# A minibinder for an MmcQ/YjbR family protein, examined one substitution at a time

A tyrosine carried on a loop was the most distinctive residue of the site on the target, an MmcQ/YjbR family DNA-binding protein from Acidimicrobiales. The site also included several lysines, helical glutamates and a histidine-rich stretch, and the binder was a helical minibinder of 79 residues. All structures and effects on binding described here were predicted by computation, and none should be taken as an experimental result.

Target sequence: MDFDDVIRIGSELPDVEVSTSYGTPALKVRGKAFCRLWGDEERERKGPDVDGEVLVVFVDVAEKRAWIQTSDGALFDQAHYHGHGAMLVKLDQVDEDLLLDVLEQSYRLKAPRTLLRRLDDIA

Starting binder sequence: HFETKEERALYLSRQSFKQRGLPEDQLDDALDLIFQAASFEPSDEKLENLRKEFRSQNFSEEYTEMGVEVFLEMKKALQ

In silico complex, binder last:
Amino acid sequence: MDFDDVIRIGSELPDVEVSTSYGTPALKVRGKAFCRLWGDEERERKGPDVDGEVLVVFVDVAEKRAWIQTSDGALFDQAHYHGHGAMLVKLDQVDEDLLLDVLEQSYRLKAPRTLLRRLDDIA
Amino acid sequence: HFETKEERALYLSRQSFKQRGLPEDQLDDALDLIFQAASFEPSDEKLENLRKEFRSQNFSEEYTEMGVEVFLEMKKALQ
């Protein structure tokens, strides 16, 4: 998958805006980025050996290890994010179902309650 | 007490925001912003990008500059 797929899937969520965050493509809800692409700078200094795009998402810190361990290597952590509620997605290794789940849970951490109620009414 | 310097830096940054008077309901968002920026070396451009992210979330100018100050403290703690 790539960032065009992230836009397609993420835009099904309420009030999602395609934007930039720290100089790279991002999806935002009410001004809060809930995912963003790594830039070349991040890949050069700290990236794993990954051929595809890498997405930063938010995650409940208590659940992060479980997300990573059950992802078949599509989700990962780095030293800068230890103890923090963020994790990384190898877009070339993630499937559509996992990407949907990751994007929705990140969105739920950033979106206001009114939008979460609308999302729950759709489901 | 901390397993990593990153976990220690997160704790210290949270305490710094609290001591500086950042409202409790904005703490998690402010911490998310400065830790997203942690992968970058500080420069005028990177600090302005950080300010833009705070402003995008409607932080006041006072709290935006507080975010930059705590970010610089955090980067020092990570060294």

In the starting model, target Tyr22 lay among Gln36 and Ala37 of binder helix 2, Phe40 of the following loop, and Asn49, Leu50 and Glu53 of helix 3. Each step made one substitution in the binder and was compared with the parent, the best design up to that point.

Step 1. Glu41Pro, in the loop after helix 2, left computed binding about the same. The glutamate had no steady contact with the target, and the proline only grazed the target's own Glu41. Binder Ser39 gained packing against target Glu42 without evident benefit, and the parent was retained.

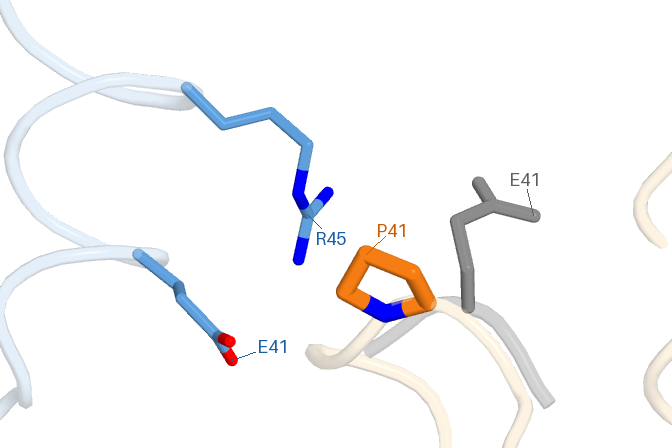
Binder Glu41Pro beside target Glu41 and Arg45, with the old side chain in gray, the new one in orange and target residues in blue. Dashes in these pictures mark polar contacts in a single prediction; the description keeps to bonds found in a majority of the models.

Step 2. With Phe71Tyr in helix 4, computed binding held level. Neither ring made steady contact with the target, so the added hydroxyl had no partner there. Binder Ser39 lost its hydrogen bond to target Glu42, apparently at little cost. The substitution was not kept.

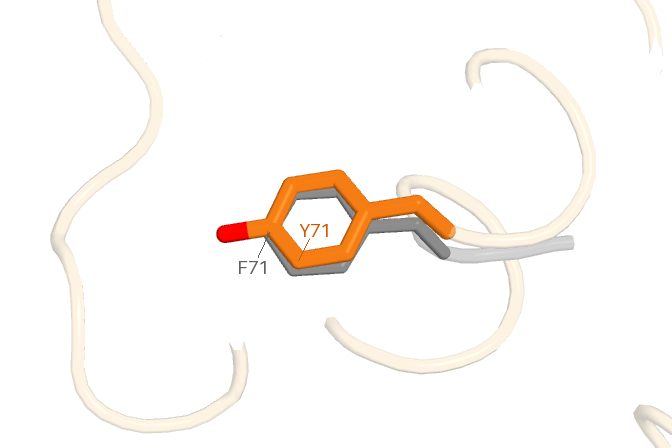
Binder Phe71Tyr, with no target residue near enough to be drawn.

Step 3. Leu31Asn in helix 2 made no appreciable difference to computed binding and was set aside. The leucine had only brushed target His84, and the asparagine made no lasting contact. Binder Phe35 gained packing against target Tyr81, perhaps offsetting contacts lost by binder Asp29 and Asp32.

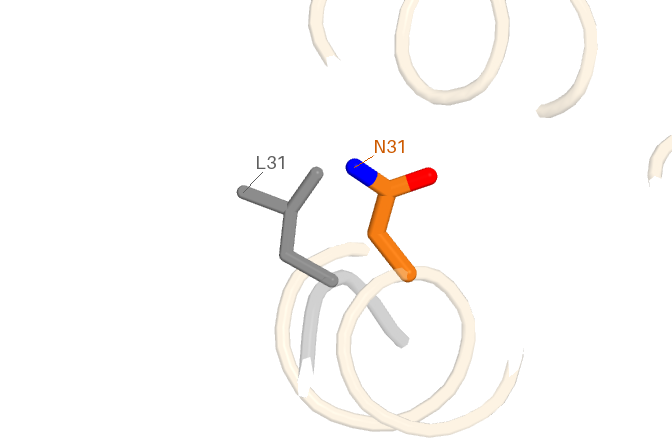
Binder Leu31Asn, with no target residue within drawing range.

Step 4. After Leu33His in helix 2, computed binding went down, and the parent stood. The histidine kept the backbone hydrogen bond to target Tyr22 and added a hydrogen bond of its own to it. However, binder Leu50 no longer packed against that tyrosine, and binder Asp29 lost its packing with target Lys32 and its salt bridge to Lys110. The polar ring may have unsettled its neighbours by more than the new bond repaid.

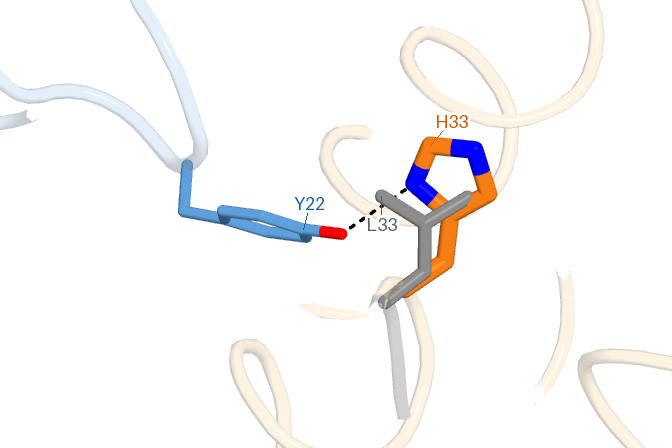
Binder Leu33His beside target Tyr22.

Step 5. Ala38Ser in helix 2 left computed binding essentially unchanged. The alanine had scarcely reached target His80, whereas the serine hydrogen-bonded to it, as did binder Ser39. Such bonds may merely have replaced bonds to water, and the serine was not carried forward.

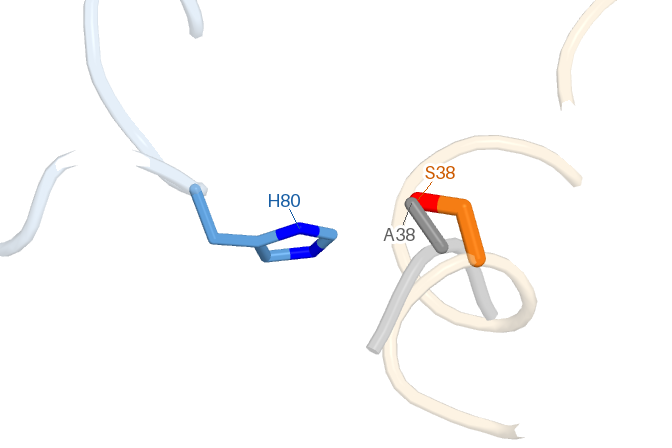
Binder Ala38Ser beside target His80.

Step 6. Asp29Pro in helix 2 sent computed binding down and was discarded. The aspartate had rested against target Lys32 and formed salt bridges with Lys32 and Lys110, while the proline made no steady contact. Binder Asp32 also lost its hold on target Phe58 and His84. Removing a negative charge from between these lysines was the likely cause.

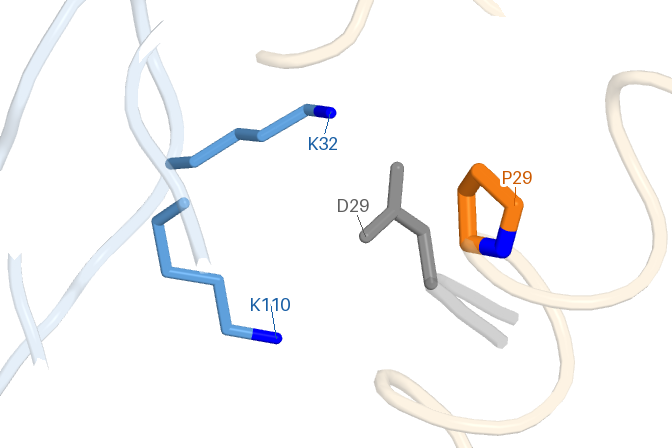
Binder Asp29Pro with target Lys32 and Lys110.

Step 7. With Gln57Ile in helix 3, computed binding stayed about where it was, and the parent remained. Both side chains packed against target Lys32, which suggested that neither the amide nor a branched hydrocarbon offered a particular advantage there.

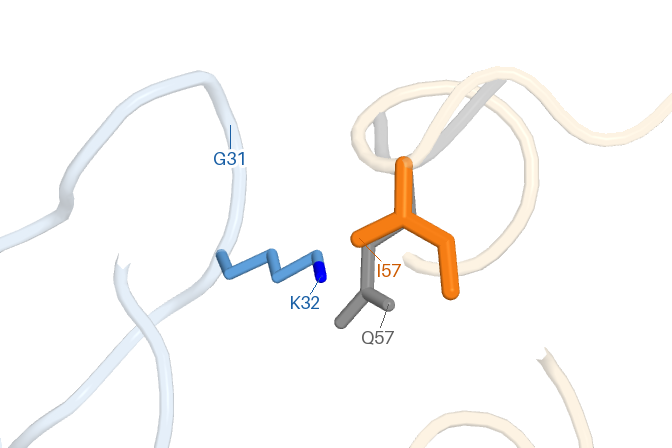
Binder Gln57Ile with target Gly31 and Lys32.

Step 8. With Asn49Leu in helix 3, computed binding went up, and the variant became the parent. Both residues lay against target Tyr22, but leucine probably suited the aromatic ring better, offering a nonpolar surface without the cost of stripping water from an amide. The gain came despite the loss of the hydrogen bond between binder Ser39 and target Glu42.

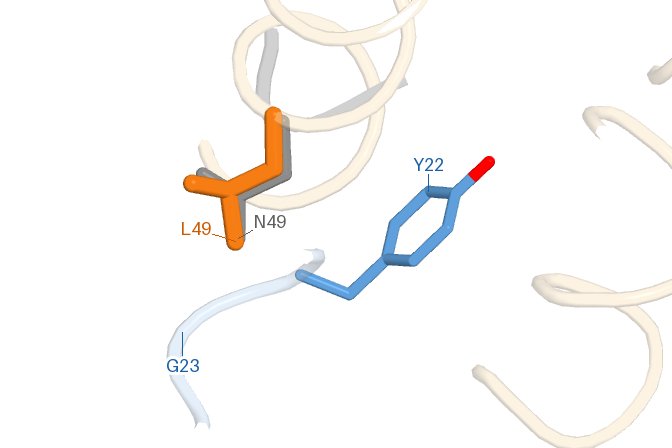
Binder Asn49Leu with target Tyr22 and Gly23.

Step 9. Glu41Pro, repeated on the Leu49 parent, left computed binding level and was not kept. A glancing contact with target Arg45 gave way to an equally faint one with target Glu41. Stiffening the loop at this position seemed neither to help nor to harm.

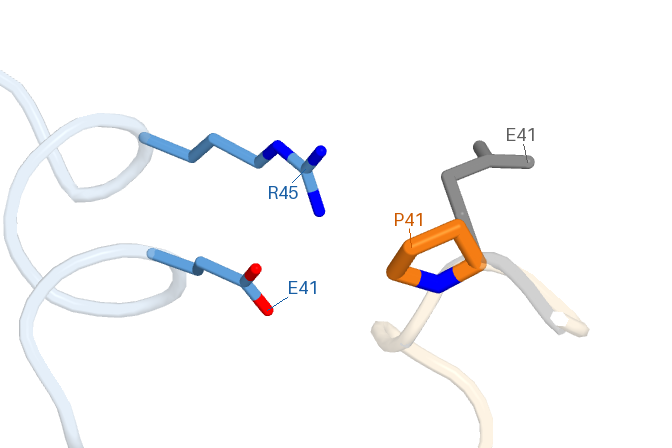
Binder Glu41Pro with target Glu41 and Arg45.

Step 10. Leu10Gln in helix 1 had little effect on computed binding, so the parent stayed. The leucine had lightly touched target Gly83 and His84, whereas the glutamine hydrogen-bonded to the Gly83 backbone and packed against His84. Hydrogen bonding to His84 also passed from binder Asp32 to Gln36, suggesting that this region accepted alternative arrangements of similar value.

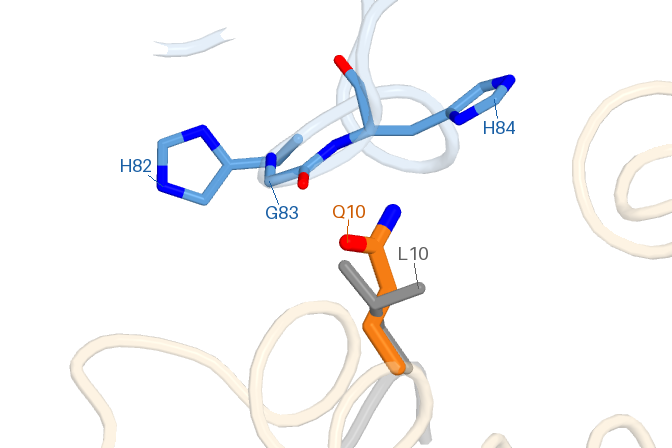
Binder Leu10Gln with target His82, Gly83 and His84.

Step 11. After Asp29Ala, computed binding went down sharply, and the variant was dropped. The alanine kept neither the packing against target Lys32 nor the salt bridges to Lys32 and Lys110. Because alanine is well suited to helices, the result pointed to the missing carboxylate as the defect shared with proline, although the contacts did not explain why this fall was larger.

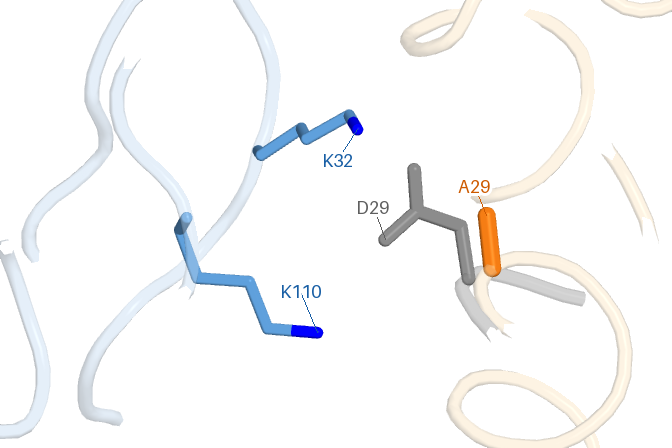
Binder Asp29Ala with target Lys32 and Lys110.

Step 12. Gln57Glu moved computed binding up and joined Leu49 in the parent. The glutamate packed against target Lys32 as the glutamine had, and no new salt bridge appeared. Since uncharged isoleucine had brought no gain here, general electrostatic attraction to the lysine was a plausible explanation.

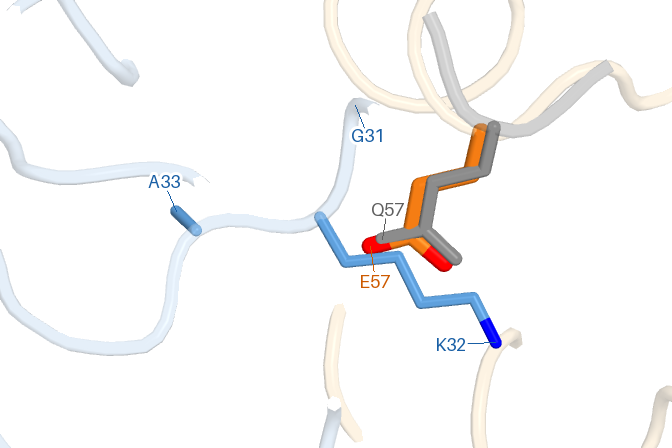
Binder Gln57Glu with target Gly31, Lys32 and Ala33.

Step 13. With Lys46Pro in helix 3, computed binding went down. The lysine had formed a salt bridge with target Glu41, and the proline had no steady target contact. The lost charge pair, strain from proline in a helix, or both may have been responsible. The parent kept its lysine.

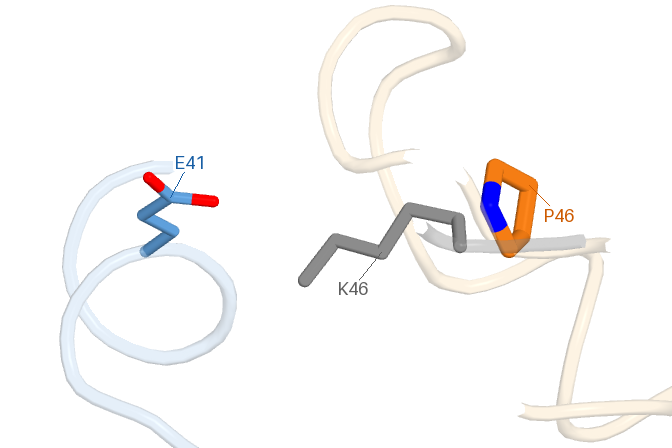
Binder Lys46Pro beside target Glu41.

Step 14. Leu33Thr left computed binding much as it was and was not adopted. The hydrogen bond to target Tyr22 persisted, as it came from the binder's backbone. Taken with the histidine result, this suggested that the position accommodated a small polar side chain more readily than a bulky polar ring.

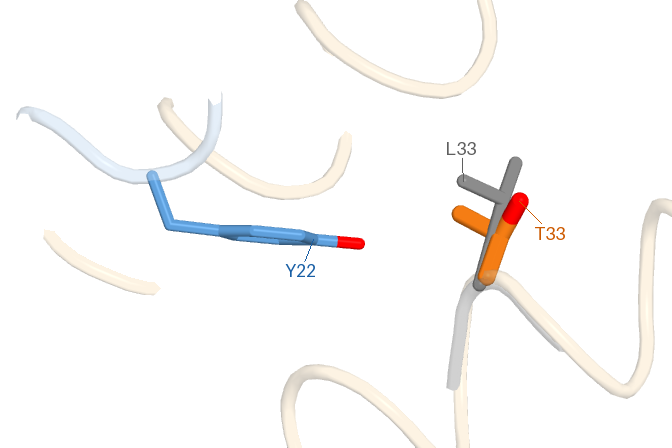
Binder Leu33Thr beside target Tyr22.

Step 15. Glu53Phe in helix 3 drove computed binding far down and was rejected. The glutamate had hydrogen-bonded to target Ser21, packed against Ser21 and Tyr22, and formed a salt bridge with Lys28. The variant could not be placed reliably on the target, so its contacts were unknown. A large uncharged ring could supply none of those polar interactions, which probably accounted for the loss.

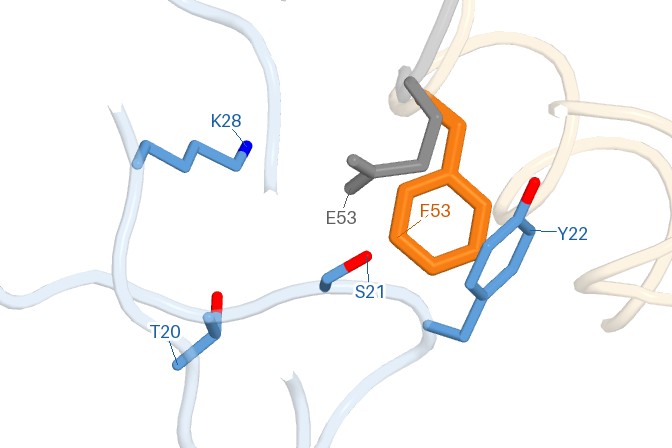
Binder Glu53Phe, laid onto the parent's pose, with target Thr20, Ser21, Tyr22 and Lys28.

Step 16. Following Glu45Lys in helix 3, computed binding held steady, and the parent was retained. Neither residue engaged the target consistently, which was presumably why the charge could be reversed without penalty.

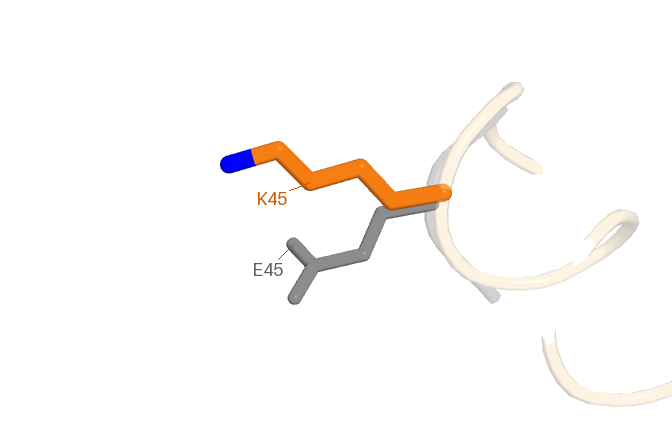
Binder Glu45Lys, with no target residue close enough to be shown.

Step 17. Gln36Ser in helix 2 produced no clear change in computed binding and was not kept. The glutamine had packed against target Tyr22 and Phe58. The shorter serine retained the tyrosine contact and made a backbone hydrogen bond to target Arg36, which may have compensated for losing Phe58.

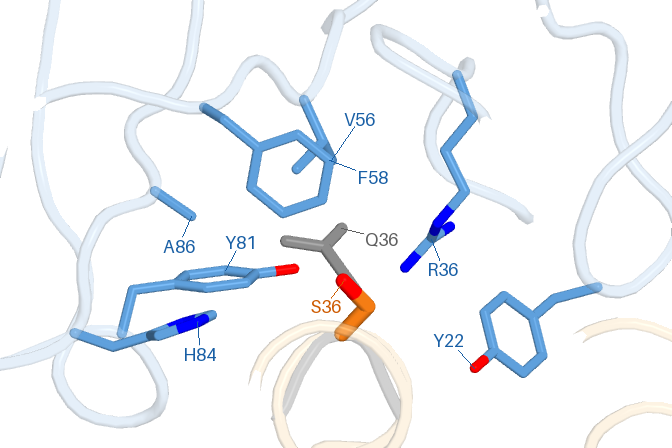
Binder Gln36Ser among target residues including Tyr22, Arg36 and Phe58.

Step 18. With Leu72Phe in helix 4, computed binding went up, and the substitution was kept. Neither side chain made steady contact with the target. Elsewhere, binder Phe35 gained packing and a backbone hydrogen bond with target His80, and binder Gln36 exchanged packing against target Phe58 for a hydrogen bond to Arg36. Binder Glu41 lost a salt bridge to target Arg45. The larger ring may have adjusted helix 2 from within the binder, but the contacts did not establish a cause.

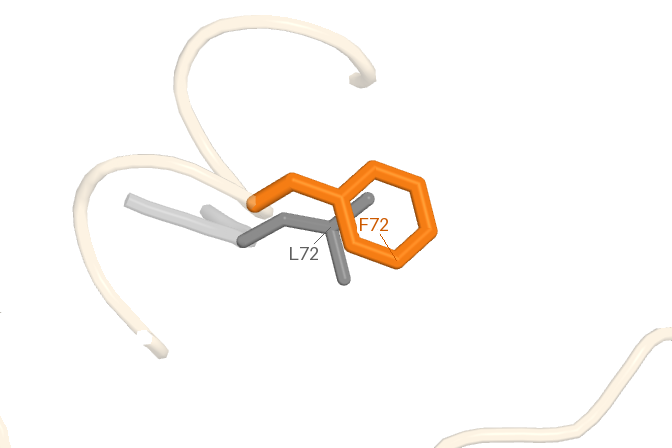
Binder Leu72Phe, with no target residue near enough to appear.

The best design thus carried Asn49Leu, Gln57Glu and Leu72Phe. Its computed binding was far above that of the starting design, and its interface was predicted with confidence.

Final binder sequence: HFETKEERALYLSRQSFKQRGLPEDQLDDALDLIFQAASFEPSDEKLELLRKEFRSENFSEEYTEMGVEVFFEMKKALQ

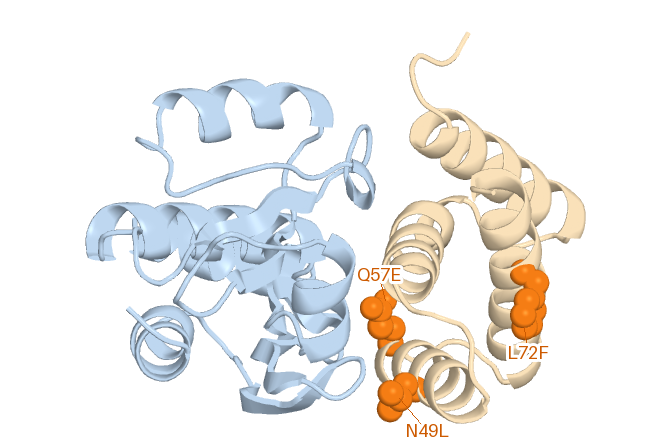
The whole final complex, with the target in pale blue, the binder in pale orange and the side chains that differ from the start as orange spheres.

The predictions favored a binder that surrounded target Tyr22 with largely nonpolar side chains. Binder Ala37, Phe40, Leu49 and Leu50 supplied these, although only position 49 among them was varied. They also favored charges complementary to the target: binder Asp29 against Lys32 and Lys110, binder Glu53 against Lys28 and beside Ser21, binder Glu57 next to Lys32 and, less certainly, binder Lys46 against Glu41. Away from the interface, phenylalanine was preferred to leucine at binder position 72.

Binder Glu6, Leu10, Asp32 and Phe35 covered the target's histidine-rich stretch, where extra hydrogen bonds from positions 10 and 38 brought no predicted gain. Binder positions 31, 36, 41, 45 and 71 tolerated the substitutions tried. The changes to avoid, on these predictions, were histidine at position 33, proline in place of a salt-bridging helical residue and, above all, removal of the carboxylate at Asp29 or Glu53.